# Nanobody mutations against a clostridial benzoate catabolism regulator

The nanobody covered a largely helical surface of the anaerobic benzoate catabolism transcriptional regulator from Clostridia, where hydrophobic side chains lay among acidic and basic ones. All structures and effects on binding were plausible estimates from computation, and none was measured.

Target: MEYFEILGIIVCEMRKEKKMSRKTLAMETGYSSTQIGRLERGKIKNPAYKMIAEIENVLDINMRSEIENFANKSDDKIAGIYKN

Starting nanobody: DVQLVESGGGLVQAGGSLRLSCAASGFTFKDYNMYWGRQAPGKGREWVSGILVDDGYTAYASSVKGRFTISRDNAKNTLYLQMNNLKPEDTALYYCVKIEIRRRGGGGPPRLYFYWGQGTQVTVSS

Predicted structure:
């Protein structure tokens, strides 16, 4: 699994935990719902740093830490799979 | 308690097909994205497929795209993986996966946790 696919999963899962629609996240970050949808589906292979930073701020997450968590098999209940 | 019980694995010849099922309980199944993962002998776990609830979007690892189809039946709380044109490299223990967001110790930032089922063995002979 590519890092941008992992990133998309993290964004989708964290947004849903906050009970936030794609449209709401788009408005809060200053991006379009279409761009948020593409990001979550792993269709943006090299997302701009500013885009990631805005999403981190709105969702209150550390993206790098969560990507490492997903790839690192040391979680006590759940192992992430890093393919690439 | 979250329970994920996979079934439908078995021994099949290369080129064959299998359909995996995952019976889910302990959460509101229809509200959650669901995933399939696998672990080949002597290798790490890898992501296989996912299905998103918002728009029904389905995603696949490049190694299985065009051969595997993820689907769900929310009325039966069941996730499926139709596997066609199976290859020896598809041999693995297959897991149904649910992601949950939790905070450690009530103080830290939220983190992703993965609930894995016990798995169902798929063995593809040449």

Numbering ran sequentially along each chain, not by an antibody scheme. Each variant was compared with its parent sequence, the best design up to that point. All mutations were in the binder.

## 1. R111S, L112M, F114D

In CDR3, R111 touched target E66 and hydrogen-bonded to N69. L112 lay against target I10, M14 and E66, and F114 against F70. The variant underperformed by a wide margin in silico and could not be placed reliably. Putting a carboxylate beside target F70 may have been costly, although the three effects were inseparable.

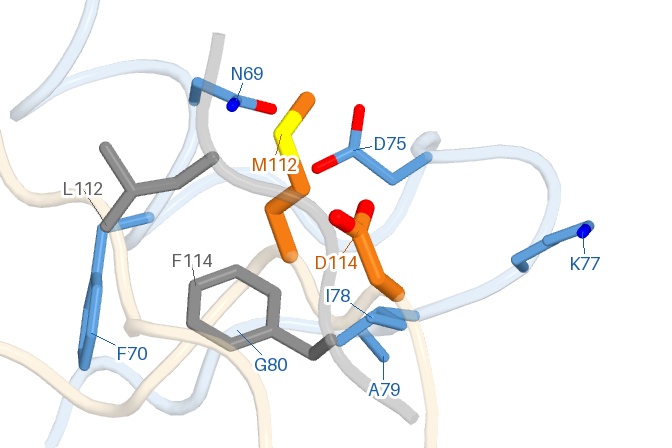
L112M and F114D overlaid on the parent's pose near target N69 and F70, with old side chains gray, new ones orange and target residues blue. The close-ups each come from a single predicted structure, whose polar contacts are dashed; some don't hold up in repeat predictions, and the text doesn't count them.

## 2. Y57F, T58K, P110L

Y57 in CDR2 touched target R41 and hydrogen-bonded to K43, T58 had no lasting contact, and P110 in CDR3 touched target M14. In silico, the variant matched the parent sequence, which was retained. F57 lost the hydrogen bond but still met both basic residues, L110 kept its M14 contact, and K58 made none. The tyrosine hydroxyl appeared dispensable.

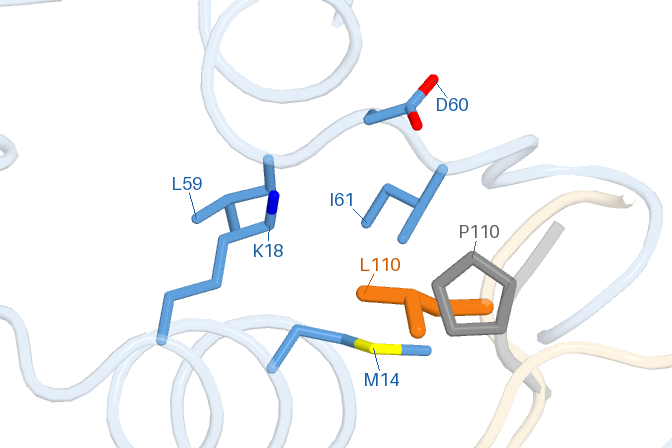
P110L near target M14, K18 and I61.

## 3. L52F, P110E, F114Y

L52 in CDR2 grazed target C12, R22 and R41, while P110 and F114 rested on target M14 and F70, respectively. This combination underperformed in silico, with an uncertain binding mode. Added bulk at 52 or added polarity at the two hydrophobic contacts could have been responsible.

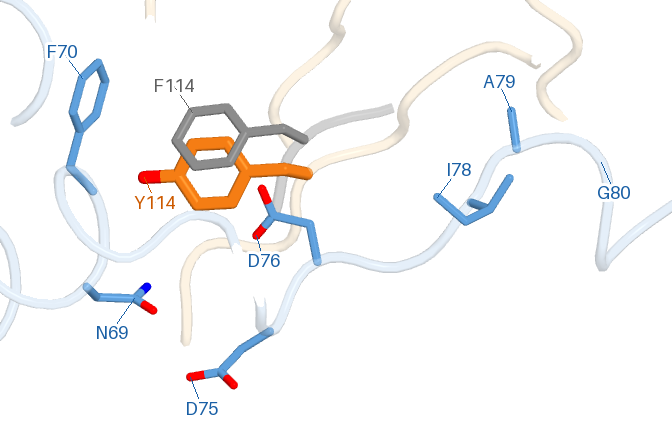
F114Y near target N69, F70 and I78.

## 4. Y35W, D55E, Y57S

Y35 in CDR1 touched target I9 and hydrogen-bonded to E13. D55 formed salt bridges with target R22 and R41, and Y57 met R41 and K43. The variant heavily underperformed in silico, and no dependable complex emerged. Losing the hydroxyl at 35, lengthening the acid at 55 and removing the ring at 57 were all possible causes.

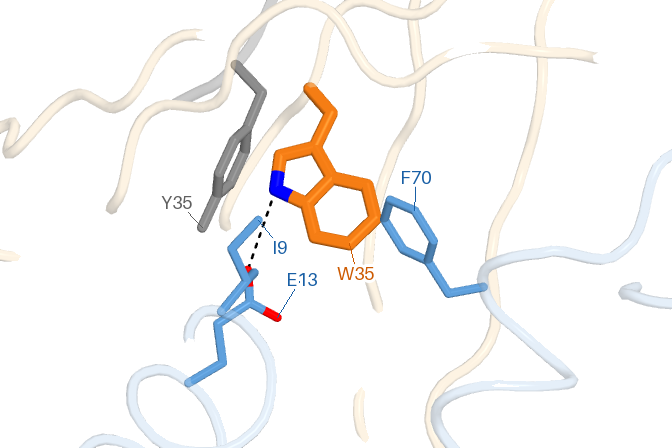
Y35W near target I9, E13 and F70.

## 5. N33G, P110L, L112I

N33 in CDR1 hydrogen-bonded to target E13, and P110 touched target M14. L112 met target I10 and M14, and its backbone hydrogen-bonded to E66. In silico the variant underperformed severely, leaving its placement unresolved. Because P110L had been tolerated in variant 2, suspicion fell on the lost amide at 33 or the altered branching at 112.

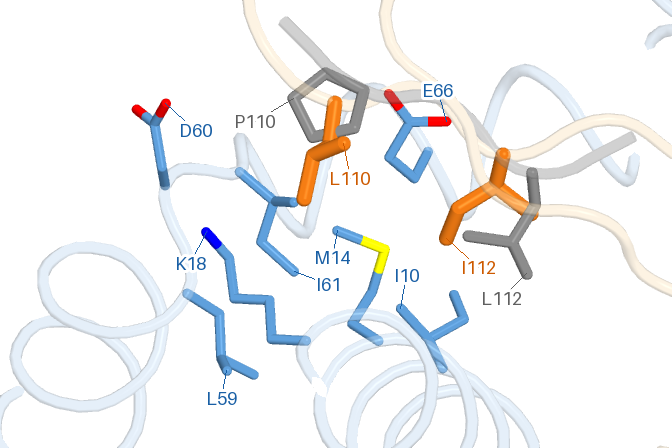
L112I and P110L near target I10, M14 and E66.

## 6. L52N, D54E, Y57F

Within CDR2, L52 brushed target C12, R22 and R41, and Y57 met R41 and K43. D54 formed salt bridges with target R15 and K16, close to the like-charged E40. The variant outperformed the parent sequence in silico and replaced it.

The pose shifted. E54 kept the R15 salt bridge and lay against K16, still near E40, while N52 grazed C12 and R22 and F57 rested on R41. Binder L112 traded side-chain contact with target E66 for F70, and binder Y115 reached target Y82. The longer acid may have allowed a better fit, but this variant alone could not assign credit.

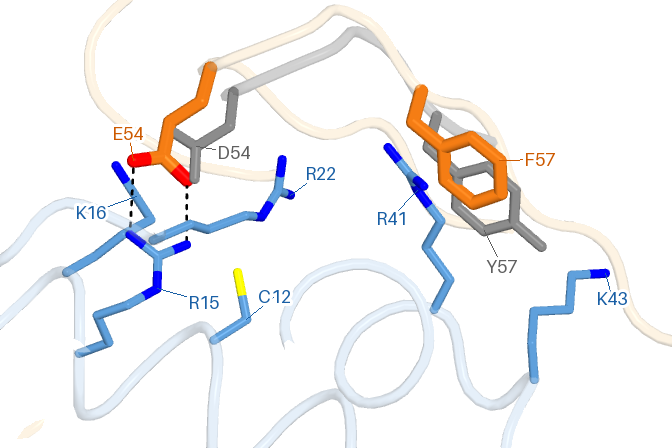
D54E and Y57F near target R15, K16, R41 and K43.

## 7. E54W, I101K, R103G

E54 paired with target R15, and I101 in CDR3 lay across target E13, M14 and E17. R103 formed a salt bridge with target E17 and hydrogen-bonded to the L59 backbone, close to the like-charged K18. The variant greatly underperformed in silico and had no reliable pose. Removing two salt bridges while placing a charge beside target M14 probably cost too much.

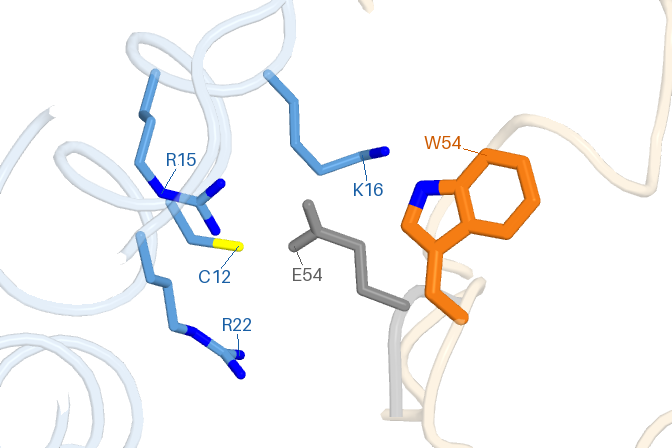
E54W overlaid on the parent's pose near target R15, K16 and R22.

## 8. D31W, Y35R, F114L

D31 in CDR1 skimmed target K16, Y35 engaged target I9 and E13, and F114 touched target F70. Marked underperformance followed in silico, without a trustworthy complex. Arginine might have complemented E13, but any benefit was perhaps outweighed by the loss of two aromatic rings or the bulk at 31.

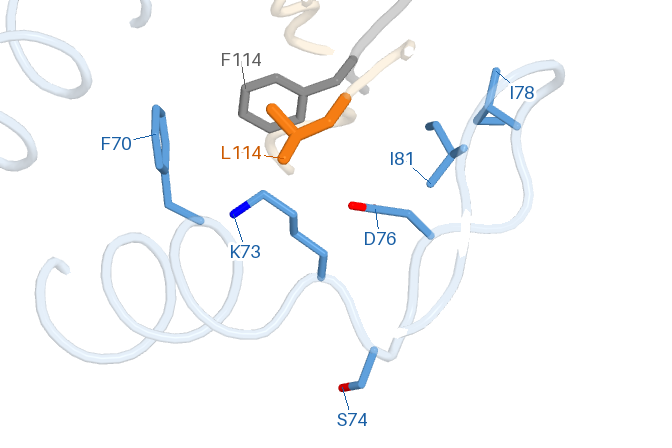
F114L near target F70, K73 and I78.

## 9. R103A

R103 contacted target E17, K18 and the L59 backbone. Alone, this mutation underperformed in silico. A103 held no lasting contact, and the pose moved. The arginine's salt bridge and hydrogen bond apparently outweighed any repulsion from K18.

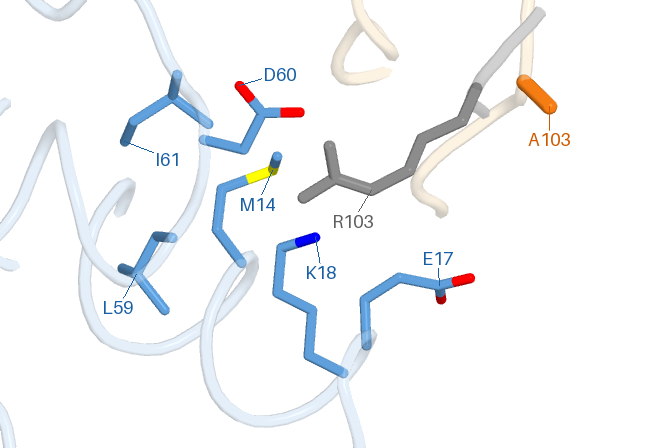
R103A near target E17, K18 and L59.

## 10. Y35A, R111L, F114N

Y35 met target I9 and E13, R111 now only brushed target N69, and F114 rested on target F70. The variant underperformed the parent sequence substantially in silico, and its position was indeterminate. As in variant 8, both rings were removed, which suggested that at least one mattered.

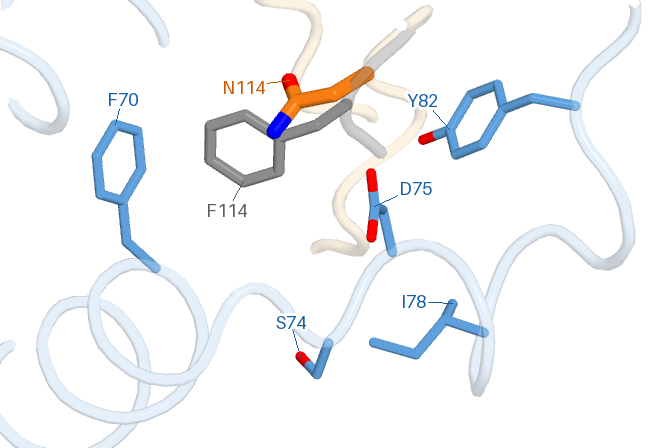
F114N near target F70, S74 and I78.

## 11. E54Y, F57Y, R102Y

E54 engaged target R15 and K16, F57 touched target R41, and R102 in CDR3 grazed target Y82. In silico, this variant underperformed. Y54 only skimmed R22, and Y102 had no persistent partner. Y57 added a hydrogen bond to the R41 backbone and contact with K43. Binder N33 and W47 gained contacts, whereas binder L112 and Y115 lost target F70 and Y82. The missing R15 salt bridge was a likely contributor.

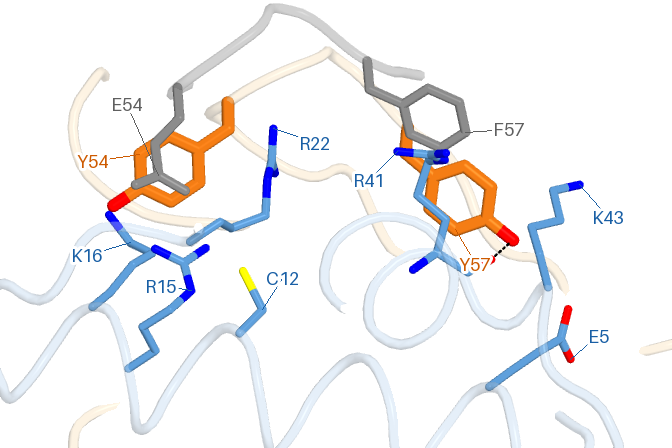
E54Y and F57Y near target R15, R22, R41 and K43.

## 12. I99Y, R102L, Y113F

In CDR3, I99 lay against target E13, R102 brushed target Y82, and Y113 had no regular partner. The variant underperformed sharply in silico and yielded no credible placement. Tyrosine at 99 may have crowded the region around E13, though it was not tested alone.

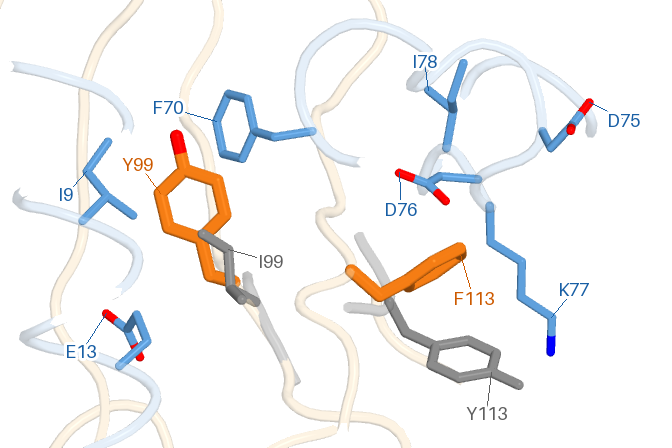
I99Y and Y113F near target I9, E13, F70 and D75.

## 13. E54D, I101R, P110G

E54 paired with target R15, I101 covered target E13, M14 and E17, and P110 touched target M14 and I61. These mutations together underperformed strongly in silico, with no settled pose. Possible causes included the shorter acid, a charge beside M14 and a more flexible loop.

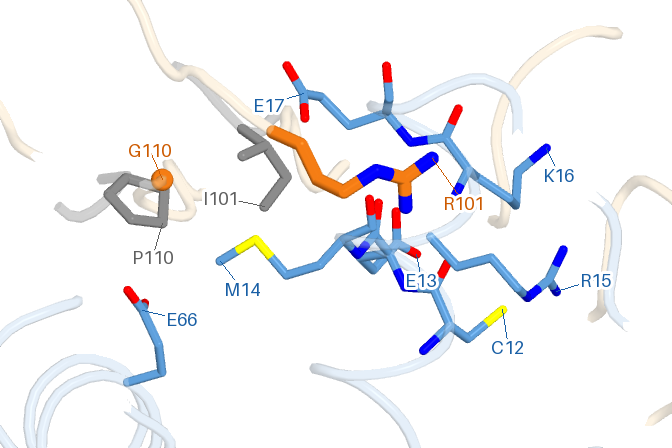
I101R and P110G overlaid on the parent's pose near target E13, M14 and E17.

## 14. E54D

E54 formed a salt bridge with target R15 and lay along K16. The single reversion underperformed by a large margin in silico. D54 nevertheless formed salt bridges with both residues and remained near target E40, so the contacts did not explain the drop. The result supported a role for glutamate in variant 6 and suggested that E54D alone could account for the decline of variant 13.

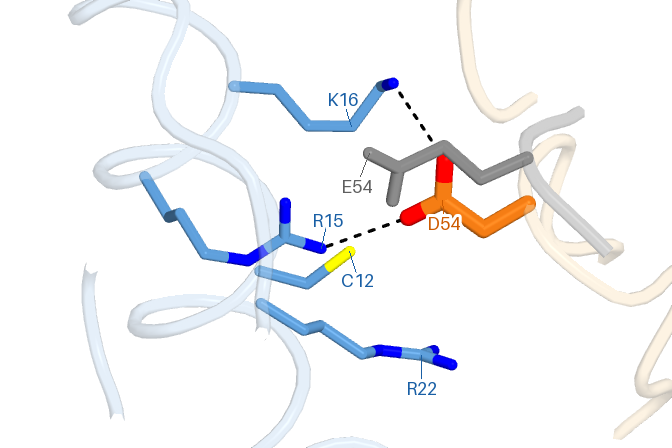
E54D near target C12, R15, K16 and R22.

## 15. E100V

E100 in CDR3 had no sustained contact with the target. The variant outperformed in silico and became the parent sequence. V100 made no contact either, but binder R111 gained a salt bridge with target E66, while binder P110 lost target M14. The effect was presumably indirect, through loop shape or reduced negative charge near an acidic surface.

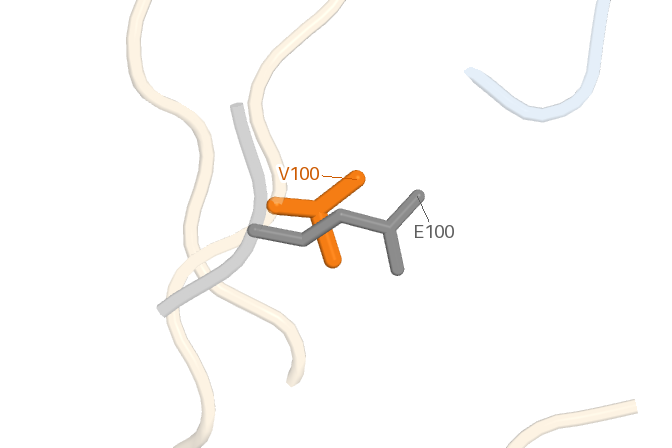
E100V, with no target residue close enough to be drawn.

## 16. V53F, E54Y, I101G

V53 in CDR2 grazed target K16, E54 paired with target R15, and I101 covered target E13, M14 and E17. The variant underperformed drastically in silico and could not be positioned with confidence. It fell further than variant 11, which also carried E54Y, hinting at an added cost from emptying position 101 or enlarging 53.

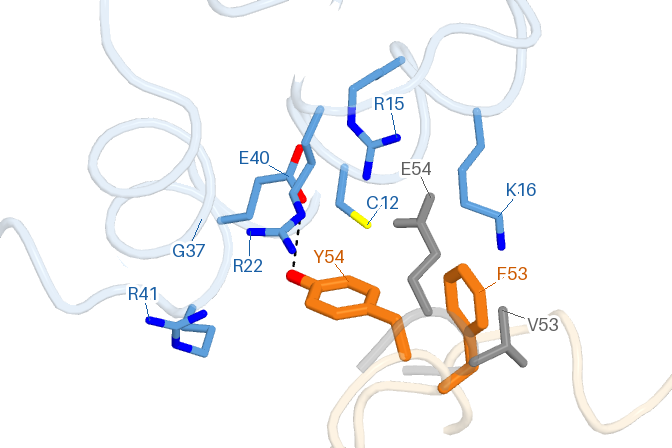
E54Y and V53F near target R15, K16, R22 and E40.

## 17. I99L, Y113I, Y115R

I99 touched target E13, Y113 now rested on target Y82, and Y115 skimmed target K83. In silico the variant outperformed the parent sequence, and all three mutations were carried forward. L99 retained E13, I113 met target S74 and D75, and R115 formed a salt bridge with target D76. Binder P110 regained target M14. Charge pairing with D76 was a plausible, though unisolated, source of the gain.

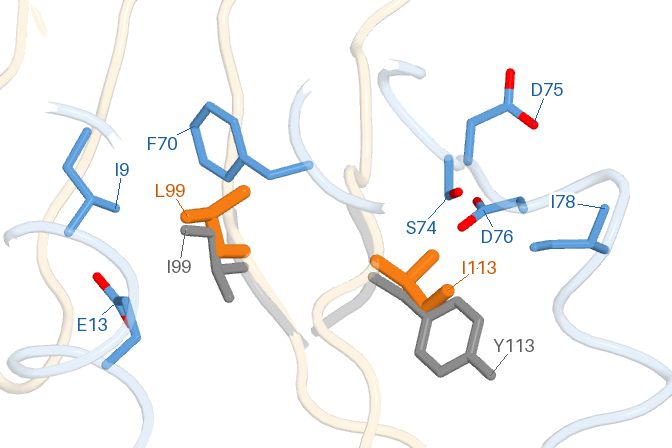
Y113I and I99L near target E13, F70, S74 and D75.

## 18. R104G, P110L, R115E

R104 in CDR3 had no stable contact, P110 touched target M14 and I61, and R115 paired with target D76. The variant underperformed considerably in silico. The pose shifted, G104 and E115 had no lasting partners, and L110 only brushed target M14, K18 and E66. Binder framework residue R45 also lost its salt bridge with target D75. Charge reversal near D75 and D76 seemed the likeliest cause.

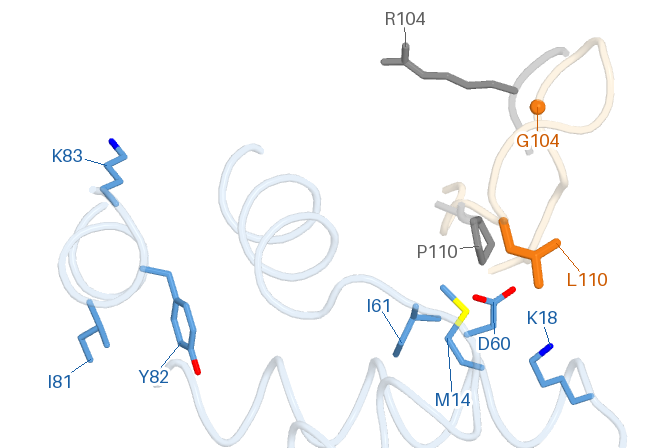
P110L and R104G near target M14, I61 and Y82.

## Final design and target preferences

Variant 17 was the best design overall. It carried L52N, D54E, Y57F, I99L, E100V, Y113I and Y115R, far outperformed the starting nanobody in silico, and had a confidently predicted interface.

Final nanobody: DVQLVESGGGLVQAGGSLRLSCAASGFTFKDYNMYWGRQAPGKGREWVSGINVEDGFTAYASSVKGRFTISRDNAKNTLYLQMNNLKPEDTALYYCVKLVIRRRGGGGPPRLIFRWGQGTQVTVSS

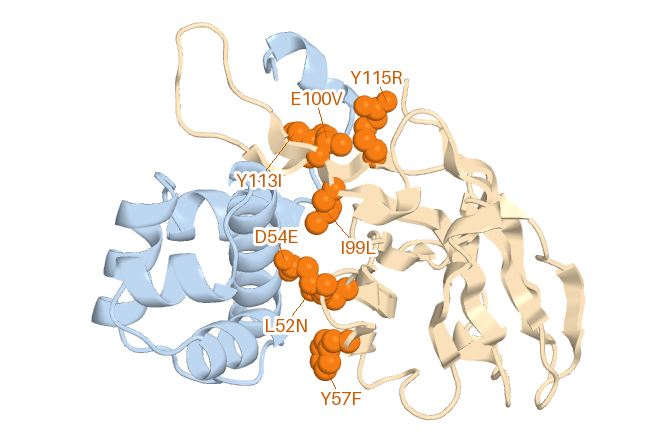
The final complex, with the target pale blue, the binder pale orange and side chains that differ from the start as orange spheres.

The predictions favored acids in CDR2 facing the target's basic patch: glutamate rather than aspartate at 54 for R15, and D55 for R22 and R41. An aromatic ring at 57 lay against R41 and K43 without needing a hydroxyl. Binder N33 and Y35 supplied hydrogen bonds to target E13.

In CDR3, the predictions favored nonpolar side chains at 99, 101, 110 and 112 over target I10, E13, M14 and I61, and phenylalanine at 114 against target F70. Binder arginines 45, 111 and 115 complemented target D75, E66 and D76, respectively. Arginine was preferred to alanine at 103, although it had no steady contact in the final model, and valine was preferred to glutamate at 100.

The computed results argued against shortening or neutralizing E54, replacing Y35, I101 or F114, and placing an acid at 115. Apart from position 54, these cautions rested on combined mutations and were correspondingly less certain.